User: The target is an N-acetyltransferase from Actinomycetota, possibly one domain of it: MSQQITDNAGQGRYEIREDGALAGFAEYRLDAGSIVFTHTEVDPAFEGKGVGSALARGALDDVRSRDLSVVPQCPFIKAWIDRHPDYQDLLA

The starting binder is an antibody Fv: VH: QVQLVQSGAEVKKPGASVKVSCKGSGYHFTEGYIHWVRQAPGQRLEWIGEIEPRSGDTKYNQKFKGRVTLTVDISASTAYMELSSLRSEDTAVYYCARYIFGPGGFTLDIWGQGTLVTVSS VL: DVVMTQSPLSLPVTPGEPASISCRSSQSLLSSYGVTLLNWYLQKPGQSPQLLIYGASNRASGVPDRFSGSGSGTDFTLKISRVEAEDVGVYYCMQDLYNPYTFGQGTKVEIK

Computed backbone of the complex, before any changes:
């Protein structure tokens, strides 16, 4: 099984694909040195597979590599960060 | 199919230890947490603690701290709960459950079948 | 510890009739990000608990729409609009905001 997380800058969202199929996404807008996560969905066909956590981790790892701060307006991303102290340094 | 499959029933004497296994399949085992919950006969469910397989980090209900150890073997996709210094009041069904991230945040959505541990003198 | 108090503890019902179960917490279950961390489980006879409701009001995947949850802060309700024979068992509310995570006493729903 092949899992891929990419930044779709044209649509303003991180996407997660499982074996080429879009399994979920995390929408964002960029805001002067910060990324604001606004809405996140996981396709019901991929629920219960760990896709949501993989999406959050992969998106936030990429955000760190870009030296951006995070504003988690999306409850999905905020809830994930609340459970992962080593990602809380990203908070704006 | 997502499953958590637990080891079989145990009969122990007071003062002994028990180690219950919980094998996960059908999902990315390192995403999320494994929680342990017990239910003594006729009693409510009681949370014991959690472990994050990716990091090995644990949180315990203070009631059990010092007697319970949660561990994981990632290569076997298996979590373990060891409870020491057993007493008769530790007789219960012990459940593992996964705490997985989804649309509504983290939830305990899939539970193992339970492992009866009987402590008798 | 956050105390979760359910009522009633025993709920005999007639099939086809509604049922309502109350859960009260000793502290607010509203998280810092606006989600209420209150869940409902059903434990059918001889089975493991199964998730019914998360976030106070969201049905878990595969849960029939006759189940609904409501409430905020410290007062919560689970409703079954029309009880069916398969709904018998013990219902638990549970909070996962504060360590230790805690469950209510359970409400045994049975056909009378």
């Amino acid at each position: 099984m092949s899992q891929q997380i990419t930044d779709n800058a044209g649509q303003g969202r991180y996407e997660i694909r499982e074996d080429g199929a879009l399994a979920g996404f995390a929408e964002y807008r960029l805001d002067a040195g910060s990324i604001v996560f606004t809405h996140t969905e996981v396709d019901p066909a991929f629920e219960g597979k760990g896709v949501g956590s993989a999406l959050a981790r992969g998106a936030l790892d990429d955000v760190r590599s870009r030296d951006l701060s995070v504003v988690p307006q999306c409850p999905f991303i905020k809830a994930w960060i609340d459970r992962h102290p080593d990602y809380q340094d990203l908070l704006a | 199919q997502v499953q958590l499959v637990q080891s079989g029933a145990e009969v122990k004497k007071p003062g002994a230890s028990v180690k219950v296994s919980c094998k996960g399949s059908g999902y990315h085992f390192t995403e999320g947490y494994i929680h342990w919950v017990r239910q003594a006969p006729g009693q409510r469910l009681e949370w014991i603690g959690e472990i994050e397989p990716r990091s090995g980090d644990t949180k315990y209900n203070q009631k059990f701290k010092g007697r319970v150890t949660l561990t994981v073997d990632i290569s076997a996709s298996t979590a373990y709960m060891e409870l020491s210094s057993l007493r008769s009041e530790d007789t219960a069904v012990y459940y593992c459950a996964r705490y997985i991230f989804g649309p509504g945040g983290f939830t305990l959505d899939i539970w193992g079948q339970g492992t009866l541990v009987t402590v008798s003198s | 510890d956050v105390v979760m108090t359910q009522s009633p503890l025993s709920l005999p019902v007639t099939p086809g009739e509604p049922a309502s179960i109350s859960c009260r917490s000793s502290q607010s279950l509203l998280s810092s990000y606006g989600v209420t961390l209150l869940n409902w489980y059903l434990q059918k006879p001889g089975q493991s608990p199964q998730l019914l409701i998360y976030g106070a009001s969201n049905r878990a995947s595969g849960v029939p729409d006759r189940f609904s949850g409501s409430g905020s802060g410290t007062d919560f309700t689970l409703k079954i609009s029309r009880v069916e024979a398969e709904d018998v068992g013990v219902y638990y509310c549970m909070q996962d905001l504060y360590n230790p995570y805690t469950f209510g006493q359970g409400t045994k729903v049975e056909i009378k």

Where do they meet?

Expert: The heavy chain's loops cover target Glu47 to Arg57 and a helical stretch from Phe76 to His84, which the light chain also reaches. Numbering is sequential along each chain, and binder residues are marked heavy or light. All structures and outcomes here are computed, and none is measured.

User: What happens in the first round, with heavy His28Asn + Phe101Asn?

Expert: Heavy His28 touches target Met1 and shares a backbone hydrogen bond with Lys49, while heavy Phe101 lies against target Gly52, Ser53, Phe76, Ala79 and Trp80. The pair is predicted to be very damaging and is dropped. No reliable pose emerges. Losing a ring from that largely nonpolar patch is a plausible cause, though this round cannot separate the edits.

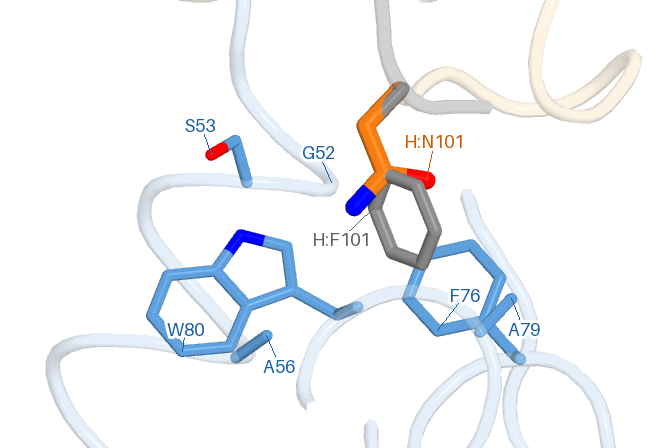
Heavy Phe101Asn laid onto the earlier pose near target Phe76, Ala79 and Trp80, with the old side chain gray, the new one orange and target residues blue. Only one of the repeated predictions is pictured each time, with dashes for its possible hydrogen bonds; only those that persist from model to model count as bonds in the text.

User: What about heavy Ile100His?

Expert: Heavy Ile100 rests against target Gly50. The variant is far more likely to bind, by the model, and becomes the best design so far. The histidine sits against target Gly48, heavy Tyr99 gains a hydrogen bond to target Arg83, and heavy Phe101 reaches target Arg83 and His84. Some contacts go, including heavy Glu52's hydrogen bond to target His84. Removing a side chain that branches beside the backbone may let the loop settle differently.

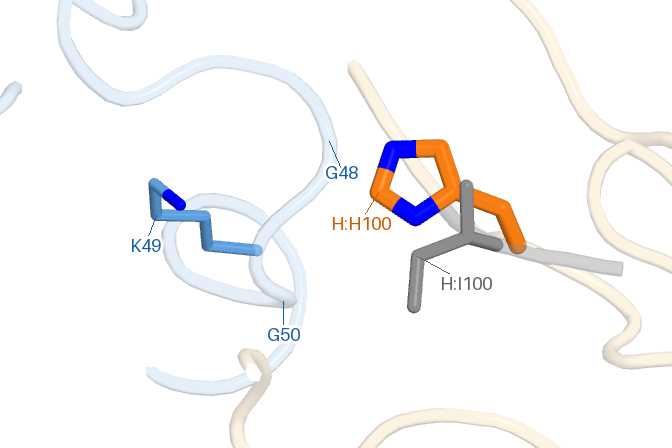
Heavy Ile100His beside target Gly48, Lys49 and Gly50.

User: And heavy Gly105Ile?

Expert: Heavy Gly105 has no lasting contact with the target. The edit is superior by the score and is carried forward. Isoleucine makes no lasting contact either, so contacts do not explain the gain; it may restrict a flexible loop.

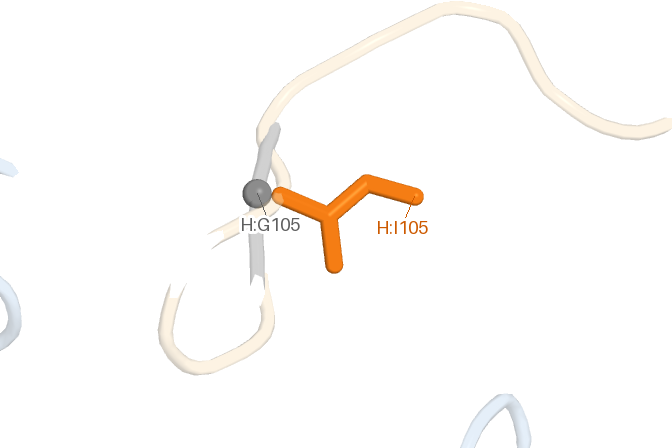
Heavy Gly105Ile, with no target residue near enough to draw.

User: How does heavy His100Thr fare?

Expert: Heavy His100 leans on target Gly48. Replacing it is predicted to be very damaging, so histidine stays. Threonine loses steady contact with the target, although heavy Glu31 and Phe101 gain backbone hydrogen bonds with target Ser53. Like isoleucine, threonine branches at its beta carbon, a shape that may suit this position poorly.

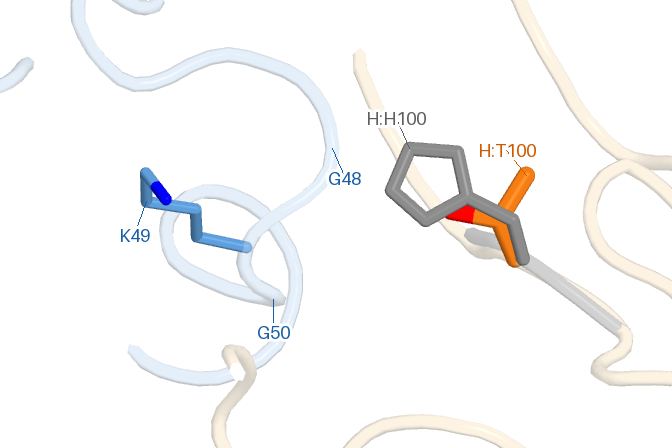
Heavy His100Thr beside target Gly48, Lys49 and Gly50.

User: What does heavy Phe106Ile do?

Expert: Heavy Phe106 nestles against target Phe76, Ala79, Trp80 and Arg83. The edit is predicted to be tolerated, with about the same standing, and phenylalanine remains. Isoleucine keeps only target Phe76, but heavy Phe101 picks up target Trp80 and a backbone hydrogen bond with Ser53, and heavy Pro103 meets target Thr40. The neighbors may compensate for a smaller nonpolar side chain.

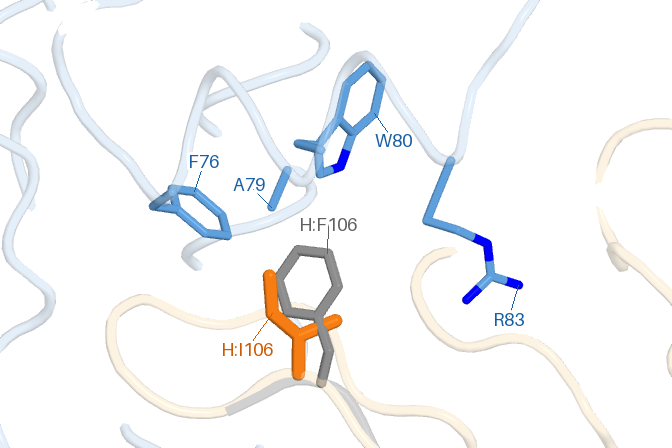
Heavy Phe106Ile with target Phe76, Ala79, Trp80 and Arg83.

User: What about heavy Gly102Arg + Pro103Arg?

Expert: Heavy Gly102 grazes target Phe76, and heavy Pro103 presses on target Val42 and Phe76. This variant is far inferior by the score and is set aside. The model cannot place it with confidence. Long, charged side chains probably fit this nonpolar spot badly, though neither edit can be blamed alone.

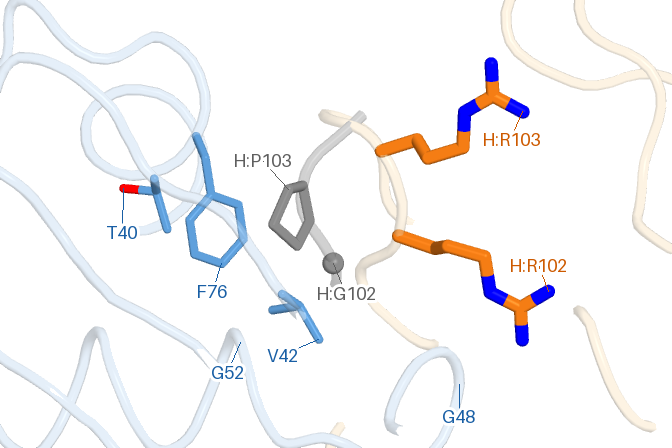
Heavy Gly102Arg + Pro103Arg laid onto the earlier pose near target Thr40, Val42 and Phe76.

User: And heavy Pro103Gln?

Expert: This replaces only the proline lying against target Val42 and Phe76. By the model, the variant is far less likely to bind, so proline stays. There is no dependable pose to inspect, but the ring may supply both nonpolar contact and a fixed bend that flexible, polar glutamine cannot.

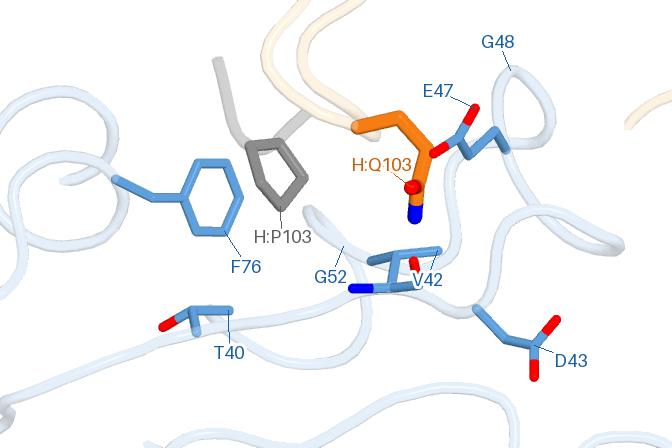
Heavy Pro103Gln laid onto the earlier pose near target Val42, Glu47 and Phe76.

User: What comes of heavy Glu52Arg + Phe106Asp?

Expert: Heavy Glu52 now only brushes target Arg57 and His84, while heavy Phe106 covers the patch around target Trp80. Together the edits are predicted to be very damaging, and neither is kept. The pose is uncertain. The new arginine might repel target Arg57, and aspartate might be costly to bury, but their shares are unknown.

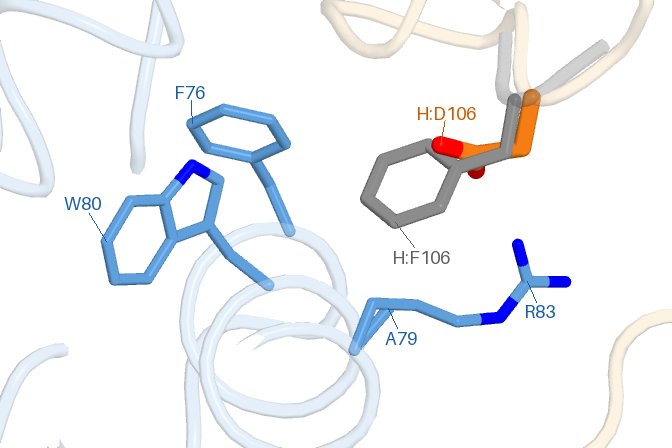
Heavy Phe106Asp laid onto the earlier pose near target Phe76, Ala79, Trp80 and Arg83.

User: What does heavy His28Asn do by itself?

Expert: In the best design so far, heavy His28 hydrogen-bonds to target Gln3 and Glu18, and its backbone pairs with that of target Lys49. The variant is inferior by the score, so histidine remains. Asparagine retains only the backbone bond, perhaps because it is too short to reach the other partners.

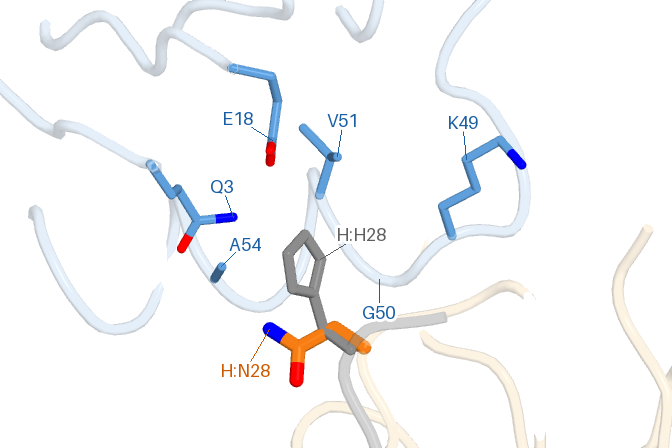
Heavy His28Asn with target Gln3, Glu18 and Lys49.

User: How about heavy Gly102Pro?

Expert: Heavy Gly102 makes only glancing contact with target Phe76. Proline leaves the design far less likely to bind, by the model, and is rejected. The glancing contact persists, while light Tyr33 loses target Asp82. That hardly explains so large a drop; the loop may need a backbone shape that glycine allows and proline forbids.

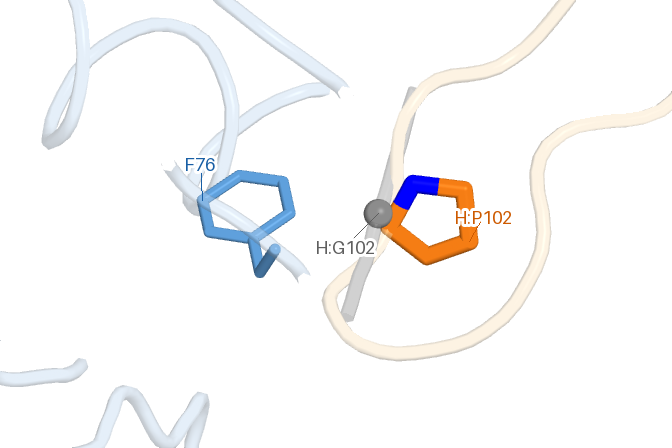
Heavy Gly102Pro beside target Phe76.

User: And heavy Tyr33Leu?

Expert: Heavy Tyr33 hydrogen-bonds to the backbone of target Arg83 and rests on target His84. The edit is predicted to be damaging, and tyrosine stays. Leucine holds neither contact, presumably because it lacks the hydroxyl and the ring's reach.

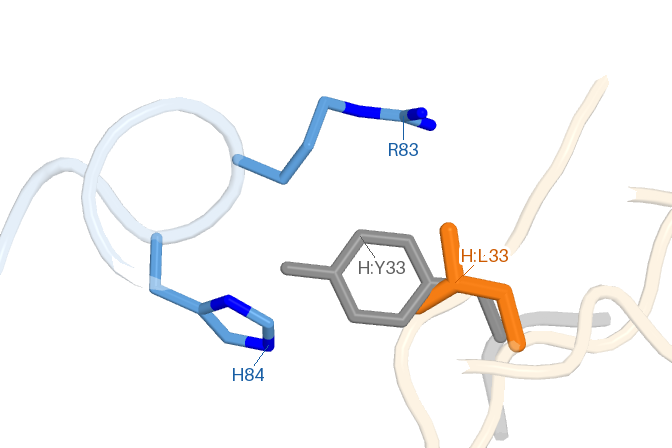
Heavy Tyr33Leu with target Arg83 and His84.

User: What happens with heavy Glu31Tyr + Tyr99Asp?

Expert: Heavy Glu31 lies along target Gly50, Ser53 and Ala54, with a hydrogen bond to that serine and a salt bridge to target Arg57. Heavy Tyr99 touches and hydrogen-bonds to target Arg83. By the score, the pair is far inferior and is discarded. No trustworthy pose results. Losing the salt bridge, the tyrosine's reach or both could be responsible.

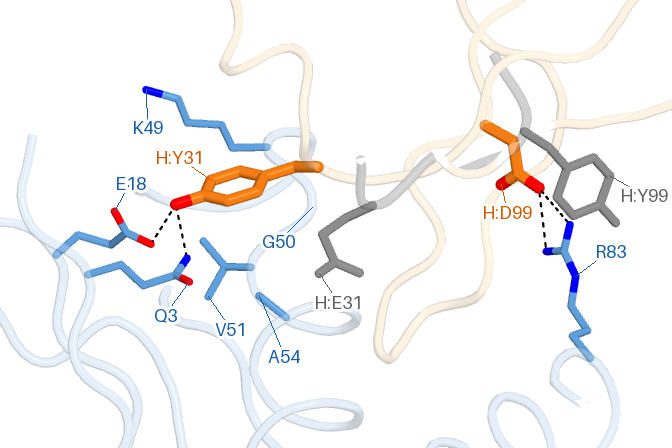
Heavy Glu31Tyr + Tyr99Asp with target residues including Gly50, Ala54 and Arg83.

User: What about heavy Phe106Glu?

Expert: The ring being replaced contacts target Phe76, Ala79, Trp80 and Arg83. The edit is predicted to be very damaging and is not kept. Glutamate merely skims target Ala79, although heavy Phe101 gains target Ala79 and Trp80, and heavy Pro103 gains target Thr40. Since isoleucine is tolerated with similar shifts, the likely problem is charge against a nonpolar surface, even with target Arg83 nearby.

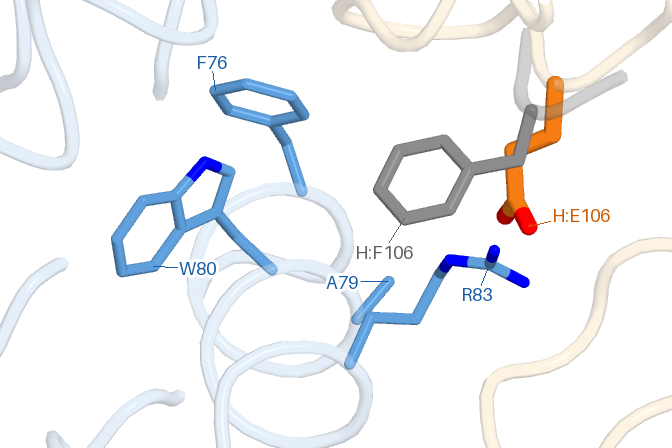
Heavy Phe106Glu with target Phe76, Ala79, Trp80 and Arg83.

User: How does light Val35Tyr fare?

Expert: Light Val35 has no consistent contact with the target. The variant is more likely to bind, by the model, and becomes the best design so far. Tyrosine lies against target Pro75 and Ala79, and light Tyr101 gains a hydrogen bond to target Arg83. The larger side chain probably spans a gap that valine leaves open.

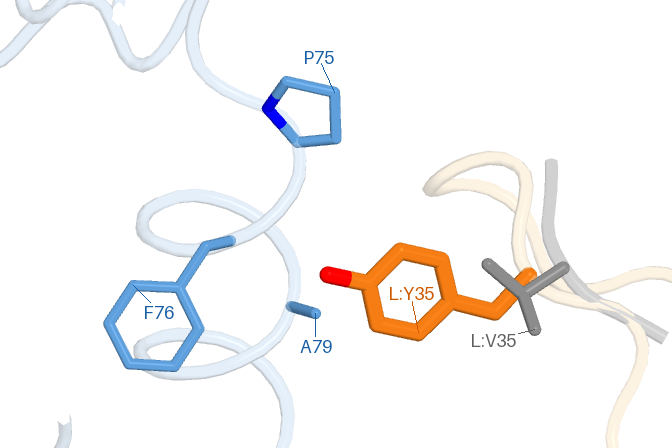
Light Val35Tyr with target Pro75, Phe76 and Ala79.

User: And heavy His100Asn + Gly104Tyr?

Expert: Heavy His100 rests on target Gly48, while heavy Gly104 has no steady partner. The pair is predicted to be advantageous, and both edits are kept. Asparagine only brushes target Gly48, whereas the tyrosine lies against target Val42 and Glu47 and hydrogen-bonds to that valine's backbone. Heavy Tyr99 stops packing against target Arg83, and a like-charge approach between heavy Asp57 and target Asp86 disappears. The added contacts may help, but neither edit is tested alone.

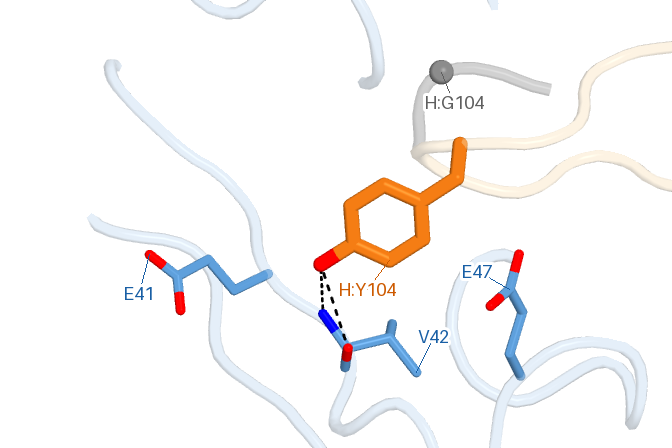
Heavy Gly104Tyr with target Glu41, Val42 and Glu47.

User: Which design is best overall?

Expert: The one carrying heavy Ile100Asn + Gly104Tyr + Gly105Ile and light Val35Tyr. By the model, it is far more likely to bind than the start, and its interface is predicted with confidence.

Its sequence is: VH: QVQLVQSGAEVKKPGASVKVSCKGSGYHFTEGYIHWVRQAPGQRLEWIGEIEPRSGDTKYNQKFKGRVTLTVDISASTAYMELSSLRSEDTAVYYCARYNFGPYIFTLDIWGQGTLVTVSS VL: DVVMTQSPLSLPVTPGEPASISCRSSQSLLSSYGYTLLNWYLQKPGQSPQLLIYGASNRASGVPDRFSGSGSGTDFTLKISRVEAEDVGVYYCMQDLYNPYTFGQGTKVEIK

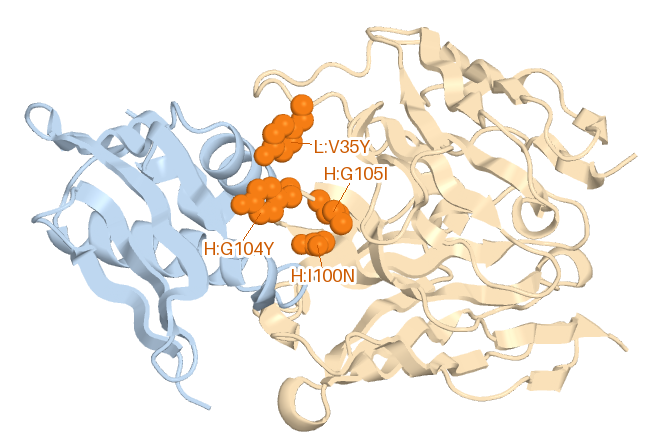
The whole final complex, with the target pale blue, the binder pale orange and side chains that differ from the start as orange spheres.

User: What does this target want from a binder?

Expert: The predictions favor a nonpolar center: heavy Pro103 on target Val42 and Phe76, and phenylalanine or isoleucine at heavy 106, also against target Phe76. They favor keeping heavy Phe101, though it is never edited alone. Tyrosines extend this surface at light 35 and, alongside heavy Asn100, at heavy 104.

Around that center they favor polar partners with enough reach: heavy His28 for target Gln3 and Glu18, and heavy Tyr33 for the backbone of target Arg83. Heavy Glu31 facing target Arg57 and heavy Tyr99 facing target Arg83 are supported only as a pair.

Loop shape seems to matter too, with glycine favored at heavy 102 and isoleucine at heavy 105. The predictions argue against beta-branched residues at heavy 100, proline at heavy 102, long polar or charged side chains at heavy 103, and negative charge at heavy 106.